Today's target is a LysR family transcriptional regulator from Vibrio, possibly just one domain of it, and the binder is a nanobody, with each chain numbered sequentially from its first residue.
Target sequence: MRKLVPLKSIYAFVAVAESGSMTEAAQILSVSHSAVSQAIKSLESQVYKPLFDRIGRQVQLNADGKKYYRKVAPALEQIVDAKEAL
Starting nanobody: DVQLVESGGGSVQAGGSLRLSCAASGRNIETYTMAWFRQAPGKEREFVVAINWATGRTSYADSVKGRFTISVDNAKDTVYLQMNSLKPEDTAVYYCAALSGILGPSGSVAYWGLGTQVTVSS

Predicted starting complex, target first:
Amino acid sequence: MRKLVPLKSIYAFVAVAESGSMTEAAQILSVSHSAVSQAIKSLESQVYKPLFDRIGRQVQLNADGKKYYRKVAPALEQIVDAKEAL
Amino acid sequence: DVQLVESGGGSVQAGGSLRLSCAASGRNIETYTMAWFRQAPGKEREFVVAINWATGRTSYADSVKGRFTISVDNAKDTVYLQMNSLKPEDTAVYYCAALSGILGPSGSVAYWGLGTQVTVSS
């Protein structure tokens, strides 16, 4: 049986990946830092892999994170663009 | 921060070819859409071509379709612009740019390179 990843966790993942910062991702999404952090932890527990490394003060995609980004980023772009296609 | 360094500009006769390179460095560069813009003397900077680094999806200005090809080399973190069948109207300073990602302002440039001159003589 396939388990669904919450879309909010995908948004949090992409926001952190694109900004390199949990704090900046929280601002982009208009949620708390703890909400972003919990969404990332939940996602990583559901895929059974860490998706980020910390390099100094920056949060960077690790190898598994890059693989996941390549799959979810095109899908999210289509979802985001769908409203403008109406 | 992301840094962008262009190279490969120069002078060429009309009908000739050039390949521009844009070396990118910084965090999570694969999350950007990379683009080339150009600015001819006395004109505004204009869009030429873009490529989404992660997906390979491309977009070309009508004036360059069929003549220009954009690509990425993930091993070298470099974006290429192959310019064929060059015309005098292609003369400009060419700028590499990293555009904001999916969740940023649409079409906005987050980082600019310093530019490289392309001159096409008759």
């Amino acid at each position: 049986m396939r388990k669904l990843v919450p879309l909010k966790s995908i948004y949090a993942f992409v926001a952190v990946a694109e900004s390199g910062s949990m704090t900046e991702a929280a601002q982009i999404l208009s949620v708390s830092h703890s909400a972003v952090s919990q969404a990332i932890k939940s996602l990583e527990s559901q895929v059974y892999k860490p998706l980020f490394d910390r390099i100094g003060r920056q949060v960077q995609l690790n190898a598994d994170g890059k693989k996941y980004y390549r799959k979810v980023a095109p899908a999210l772009e289509q979802i985001v663009d769908a409203k403008e296609a109406l | 921060d992301v840094q962008l360094v262009e190279s490969g500009g120069g002078s060429v006769q009309a009908g000739g070819s050039l390949r521009l390179s844009c070396a990118a460095s910084g965090r999570n560069i694969e999350t950007y859409t990379m683009a080339w813009f150009r600015q001819a003397p006395g004109k505004e900077r204009e869009f030429v071509v873009a490529i989404n680094w992660a997906t390979g999806r491309t977009s070309y200005a009508d004036s360059v379709k069929g003549r220009f090809t954009i690509s990425v080399d993930n091993a070298k973190d470099t974006v290429y612009l192959q310019m064929n069948s060059l015309k005098p109207e292609d003369t400009a300073v060419y700028y590499c740019a990293a555009l904001s990602g999916i969740l940023g302002p649409s079409g906005s440039v987050a980082y600019w390179g310093l530019g490289t001159q392309v001159t096409v003589s008759s």
Everything that follows, structures and outcomes alike, is computed: the effect of each change is read from a structure prediction model's own scoring of the interface, and nothing here has been measured.

The first variant makes two changes in CDR1, the nanobody's first binding loop: R to T at position 27 and T to F at position 31. In the starting design, R27 reaches the target's S19, G20, Q58 and Q60, and its side chain hydrogen-bonds to the backbone of E18 and S19. T31 is a small residue sitting against the target's A17, E18 and Y69. Predicted affinity falls, and the starting design stays in place. The model finds no reliable placement for either new side chain, so there are no new contacts to read. One possible reason is size: F is much bulkier than T, and may not fit where T31 sat. The two changes come together, though, so neither can be blamed alone.

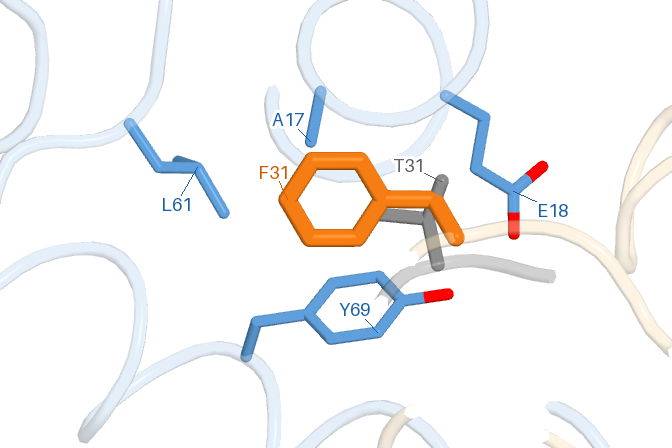
T to F at position 31, with the old side chain in gray, the new one in orange, and the target's A17, E18, L61 and Y69 in blue. Only one of the repeated predictions is pictured each time, with dashes for its possible hydrogen bonds; the description keeps to bonds found in a majority of the models.

Next, R to L at position 57 in CDR2, and L to D at position 103 in CDR3. R57 forms a salt bridge with the target's E77. L103 rests on the target's V14 and A15, while its backbone hydrogen-bonds to E18. Here we see a large predicted loss, and the starting design carries on. Again the new residues have no dependable pose. The chemistry suggests trouble at both ends: L cannot pair with the charge on E77, and D puts a negative charge among greasy residues and close to E18, which is negative too. How the loss divides between them is unknown.

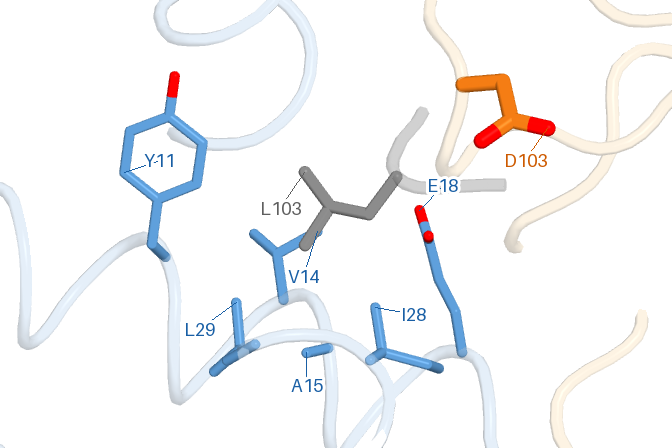
L to D at position 103, shown with the target's Y11, V14, A15, E18, I28 and L29.

Staying in CDR3, the next variant takes I to L at position 102 and G to N at position 104. I102 lies against the target's A73, L76 and E77, with a backbone hydrogen bond to E18. G104 only grazes E18. Predicted affinity holds steady, so the best design so far does not change. L102 keeps the backbone bond and still meets L76 and E77, though it loses A73. N104 brushes E18 and I28 and adds little. Since I and L are both greasy and similar in size, a swap with little effect is plausible.

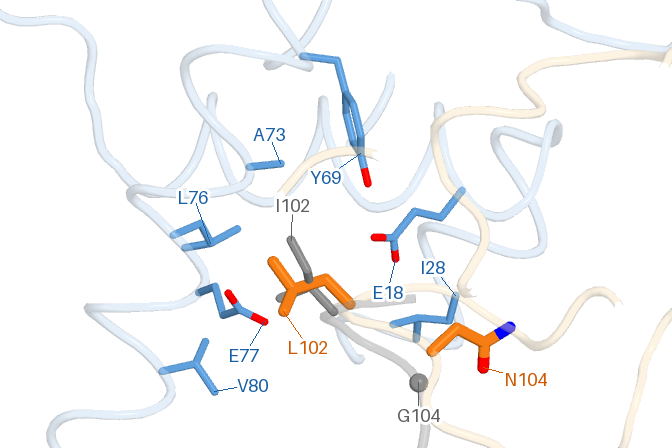
I to L at position 102 and G to N at position 104, near the target's E18, I28, Y69, A73, L76, E77 and V80.

Now a gentler-looking pair: Y to H at position 32 in CDR1 and T to S at position 55 in CDR2. Y32 makes only fleeting contact with the target's E18, and T55 sits against P74. The result is essentially no predicted change, and the starting design remains the reference. S55 still touches P74, while H32 has no lasting contact with the target. T and S are both small and polar, which probably explains why position 55 takes the swap quietly.

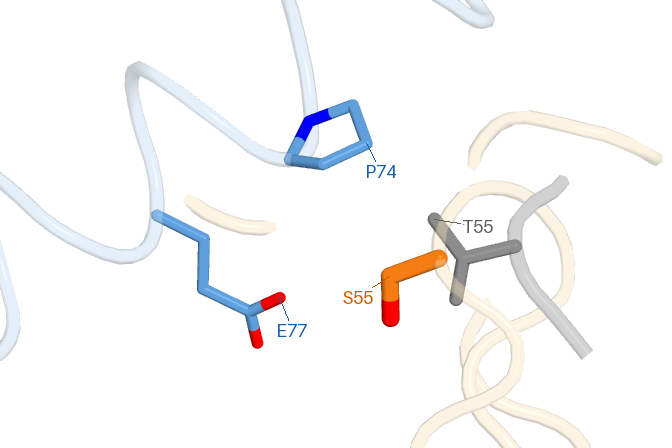
T to S at position 55, beside the target's P74 and E77.

The next variant has three changes: E to M at position 30, T to Y at position 31, and A to Q at position 54. E30 lightly meets the target's K66 and Y69. T31 lies against A17, E18 and Y69, and A54 also rests on Y69. Predicted affinity drops, and the starting design is kept. None of the three new side chains is placed with confidence. Y and Q are both larger than the residues they replace, so crowding around Y69 is a fair guess. M also gives up a negative charge near K66, and the variant cannot separate these effects.

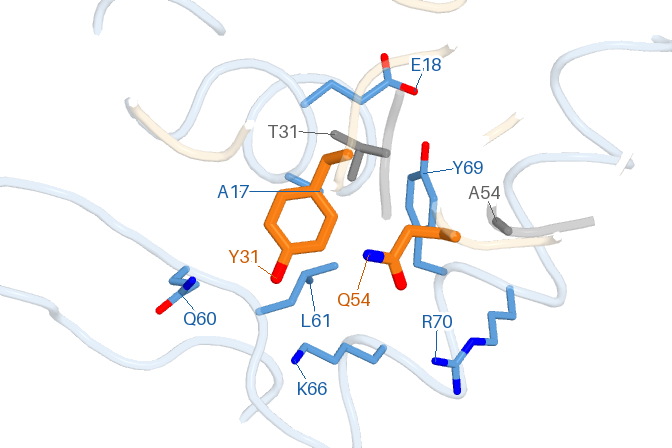
T to Y at position 31 and A to Q at position 54, with the target's A17, E18, Q60, L61, K66, Y69 and R70.

We return to position 27, this time R to G, together with I to P at position 102. As before, R27 spans the target's S19, G20, Q58 and Q60 and bonds to the backbone of E18 and S19, while I102 covers A73, L76 and E77 and uses its backbone to bond E18. This gives a predicted loss, so the best design so far is still the one we started with. There is no trustworthy pose for either replacement. G has no side chain with which to reach the target, and P is smaller than I, so both could plausibly cost contact, but the two effects are tangled together.

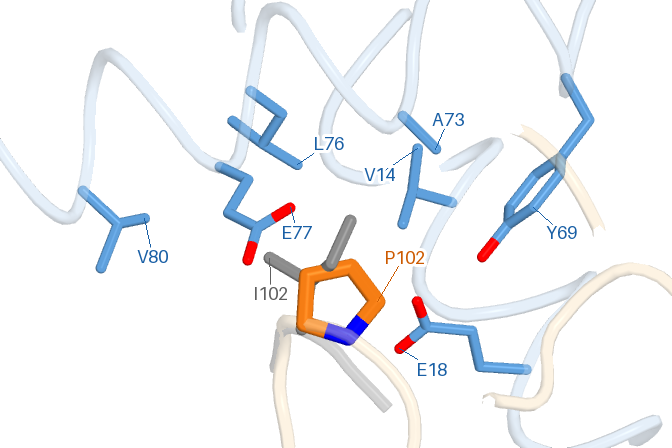
I to P at position 102, shown with the target's V14, E18, Y69, A73, L76, E77 and V80.

What about keeping the positive charge at position 27? This variant changes R to K there, and R to W at position 57. The old R27 has the contacts just described, and R57 holds its salt bridge to the target's E77. Predicted affinity goes down, and the design is not carried forward. Neither new residue settles into a confident position. W is large and uncharged, so it cannot replace the salt bridge to E77, and that may be part of the story. Whether K27 hurts at all is not something this pair can tell us.

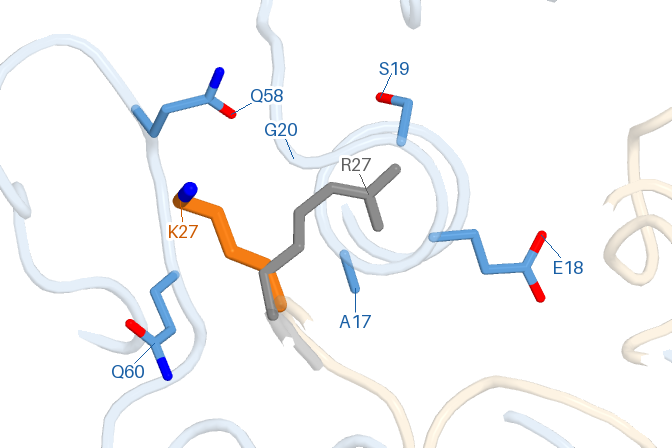
R to K at position 27, close to the target's A17, E18, S19, G20, Q58 and Q60.

Back in CDR3, two aromatic residues go in: G to Y at position 101 and L to F at position 103. G101 has only slight contact with the target's E18. L103 sits on V14 and A15, with its backbone bonded to E18. Here we have a large predicted gain, and this variant becomes the best design so far. Y101 now lies against A73 and E77 and hydrogen-bonds to E77. F103 keeps the backbone bond to E18 and spreads over Y11, V14, A15, I28, L29 and L76. Between them, I102 also picks up V14 and E18. The likely reason is that larger aromatic side chains cover more of this greasy surface, though the pair shares the credit.

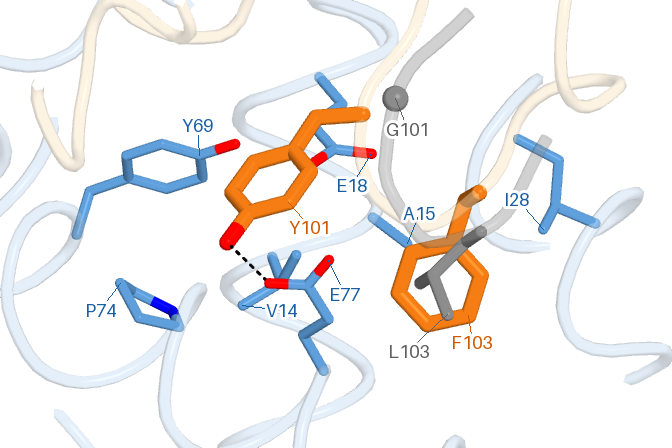
L to F at position 103 and G to Y at position 101, with the target's V14, A15, E18, I28, Y69, P74 and E77.

Building on that design, the next variant changes G to S at position 26 and I to P at position 102. G26 has no lasting contact with the target. I102 now touches V14, E18, A73, L76 and E77, and its backbone bonds to E18. The model predicts a large loss, so the design with Y101 and F103 stays. Neither S26 nor P102 is confidently placed. P again offers less greasy surface than I at a well-buried spot, which fits the earlier result with P102, but S26 came along and may contribute.

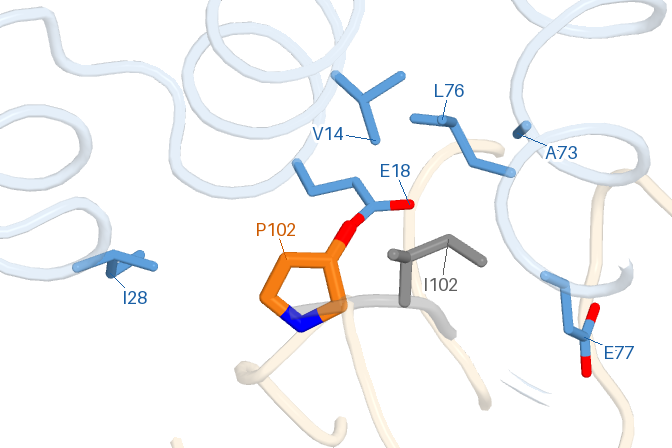
I to P at position 102, among the target's V14, E18, I28, A73, L76 and E77.

Now Y goes back to G at position 101, F goes back to L at position 103, and S becomes G at position 108. Y101 touches A73 and E77 and bonds to E77; F103 covers its broad patch from Y11 to L76; S108 has no steady contact with the target. Predicted affinity falls a long way, and the best design so far is unchanged. G101 is left just skimming E18, and L103 keeps only V14, A15, L76 and the backbone bond to E18. Elsewhere, R27 loses its bond to the backbone of E18, and I102 loses V14. Losing two aromatic surfaces is the probable cause, in keeping with the gain seen when they arrived.

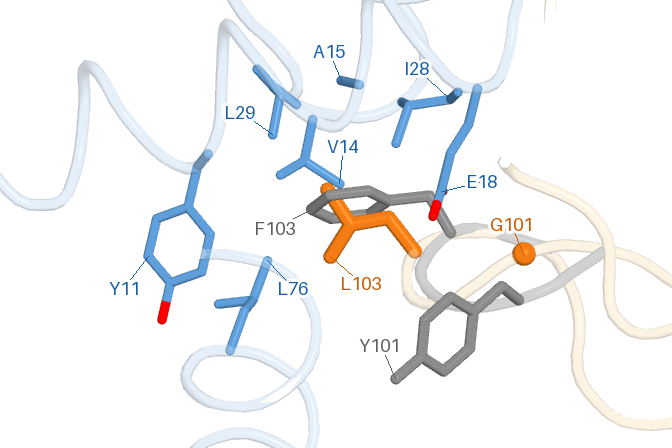
F to L at position 103 and Y to G at position 101, with the target's Y11, V14, A15, E18, I28, L29 and L76.

In CDR1, the next variant changes E to Q at position 30 and T to V at position 33. E30 lies against the target's K66, and T33 has no steady contact. Predicted affinity rises, and the variant is carried forward. Q30 now hydrogen-bonds to the target's R70, while V33 still touches nothing steadily. At the same time, R27 gives up its bond to the backbone of E18 and its contact with S19. The new polar bond to R70 may help, but the contacts don't fully account for the gain, and V33 could have a part in it.

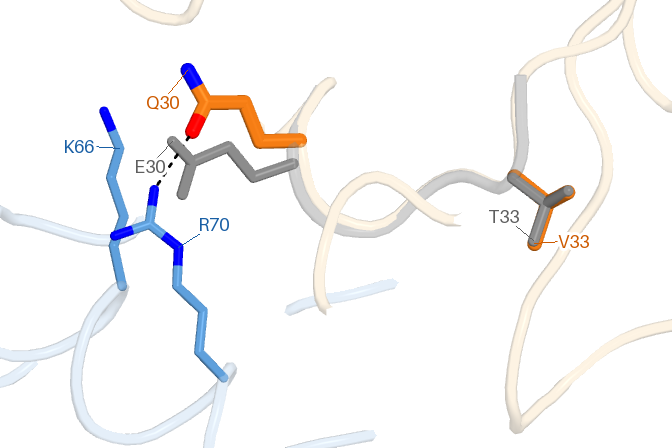
E to Q at position 30 and T to V at position 33, near the target's K66 and R70.

With Q30 and V33 in place, we try N to K at position 52 in CDR2 and P to K at position 105 in CDR3. Neither old residue has a steady contact with the target. Predicted affinity barely moves, and the best design so far stays as it was. K52 does form a salt bridge with E77, but R57 loses its own salt bridge to that same residue. K105 reaches nothing. One positive partner for E77 appears to have replaced another, which would fit an even result.

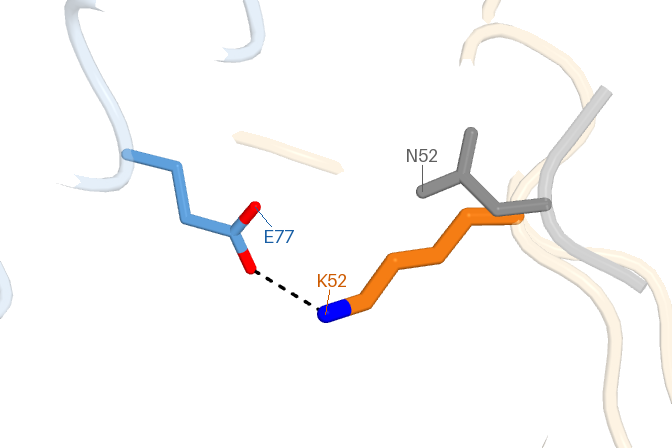
N to K at position 52, facing the target's E77.

The next variant puts E at both aromatic positions, Y to E at 101 and F to E at 103. Y101 rests on A73 and E77 and bonds to E77. F103 covers Y11, V14, A15, I28, L29 and L76, with its backbone bonded to E18. The outcome is a large predicted loss, and the variant is dropped. The model gives no firm pose for either E. Negative charges here would face E77 and E18, which are also negative, and would lose the greasy cover; D at position 103 points the same way.

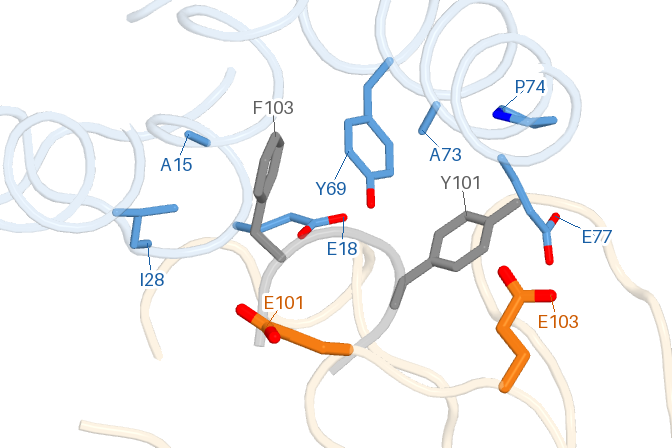
F to E at position 103 and Y to E at position 101, laid onto the earlier design's pose, with the target's A15, E18, I28, Y69, A73, P74 and E77.

At position 27 again, R becomes Q, and at position 32, Y becomes L. In the current design R27 touches only the target's Q58, with a hydrogen bond to it, and Y32 just grazes E18. Predicted affinity is about level, so nothing is carried forward. Q27 touches G20 and Q58 and bonds to the backbone of V59, while L32 has no lasting contact. A polar residue without charge seems able to do the job at position 27.

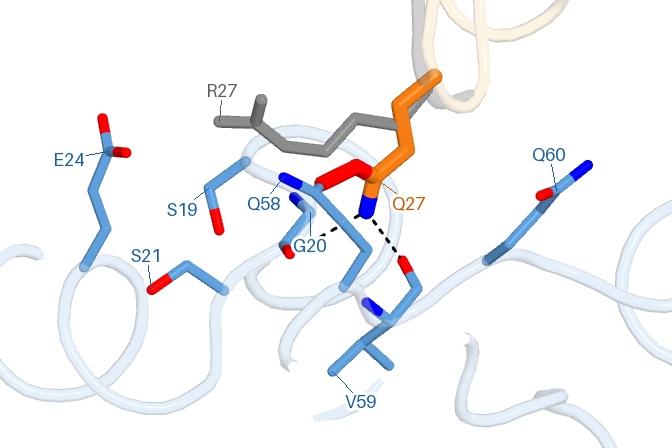
R to Q at position 27, with the target's S19, G20, S21, E24, Q58, V59 and Q60.

The same R to Q change at position 27 comes back, now with I to V at position 29. R27 still bonds to Q58, and I29 has no steady contact with the target. Once more there is no real predicted difference, and the best design so far holds. Q27 keeps both the contact and the hydrogen bond to Q58, and V29, like I29, stays clear of the target. With the same partner engaged by another polar side chain, a flat result is reasonable.

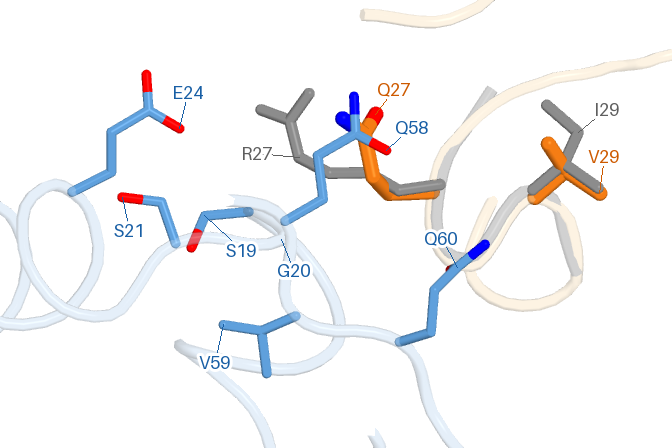
R to Q at position 27 and I to V at position 29, near the target's S19, G20, S21, E24, Q58, V59 and Q60.

Three changes come next: R to T at position 27, I to V at position 29, and N to K at position 52. R27 is bonded to Q58, while I29 and N52 have no steady contact. This time there is a predicted gain, and the variant becomes the best design so far. T27, though smaller, still touches and bonds to Q58. V29 remains away from the target. K52 takes over the salt bridge to E77, and R57 lets it go. No single change explains the gain: K52 was neutral alongside K105, and V29 was neutral alongside Q27.

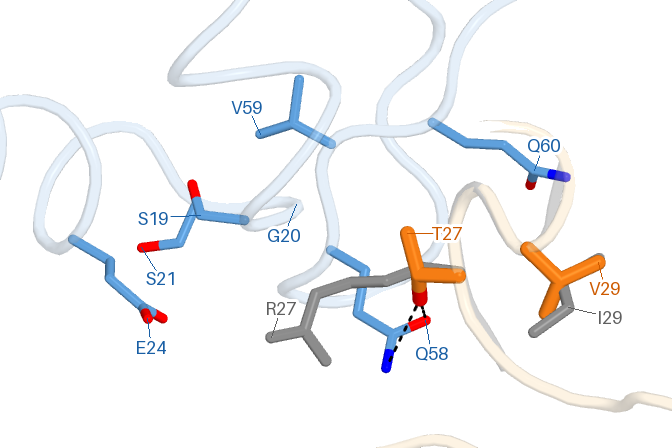
R to T at position 27 and I to V at position 29, with the target's S19, G20, S21, E24, Q58, V59 and Q60.

Next, A to D at position 54 and Y to F at position 101. A54 sits on the target's Y69, and Y101 touches A73 and E77 and bonds to E77. Predicted affinity falls sharply, and the variant is set aside. F101 still lies against A73 and E77 but has no hydrogen bond, because F lacks the hydroxyl of Y. D54 moves its contact from Y69 to R70, and I102 loses A73. The missing polar bond is a likely contributor, but D54 changed too, and the contacts alone don't explain so large a drop.

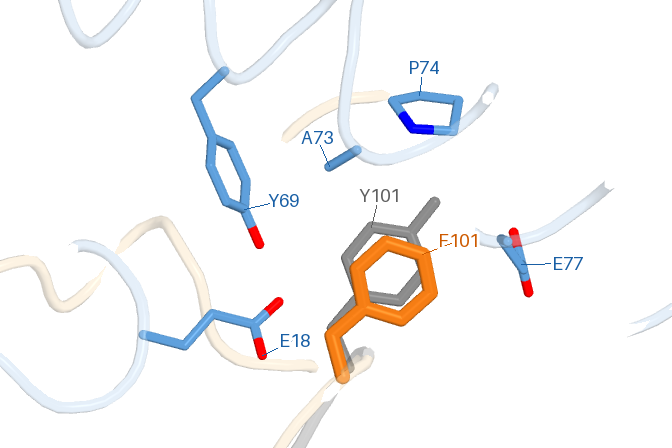
Y to F at position 101, beside the target's E18, Y69, A73, P74 and E77.

That leaves the variant with T27, V29 and K52 as the best overall, also carrying Q30, V33, Y101 and F103, and with a large predicted gain over the starting design.
Final nanobody: DVQLVESGGGSVQAGGSLRLSCAASGTNVQTYVMAWFRQAPGKEREFVVAIKWATGRTSYADSVKGRFTISVDNAKDTVYLQMNSLKPEDTAVYYCAALSYIFGPSGSVAYWGLGTQVTVSS

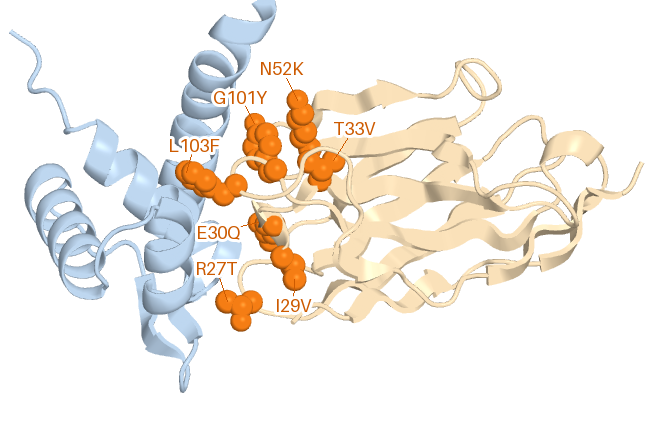
The whole final complex, with the target in pale blue, the binder in pale orange, and the side chains that differ from the start as orange spheres.

So what does this target want from a binder? CDR3 carries the center of the interface. At position 103 the predictions favor a large aromatic side chain over the greasy patch of Y11, V14, A15, I28, L29 and L76. L gives less cover there, and the acids D and E both appear in variants with large predicted losses. At position 101 they favor Y, which combines aromatic surface with a hydrogen bond to E77; G, E and F all come with large predicted losses, though always beside other changes. At position 102, a greasy I or L suits the site, and P is best avoided, with the caution that it was never tried alone.

E77 appears to want a positive partner. R57 fills that role at first and K52 later. Replacing R57 with L or W coincides with predicted losses, but each time with a second change.

In CDR1, position 27 needs a polar side chain that can reach Q58. R, Q and T all manage it, so a full charge seems unnecessary. T27 did appear in a losing variant early on, but with F31 beside it. N28 was never changed, and in the final model its side chain bonds to the backbone of A17, V59 and L61, so it is a sensible residue to keep. Around Y69, the predictions favor small residues: T at position 31 and A at position 54. The larger F and Y at 31, and Q and D at 54, all came with predicted losses, each in company. At position 30, Q can bond to R70, and at position 55 a small T or S is enough to meet P74.

In short, the predictions favor broad aromatic cover in CDR3, a positive charge for E77, and small or polar residues around the edge, with no negative charge pushed into the greasy center.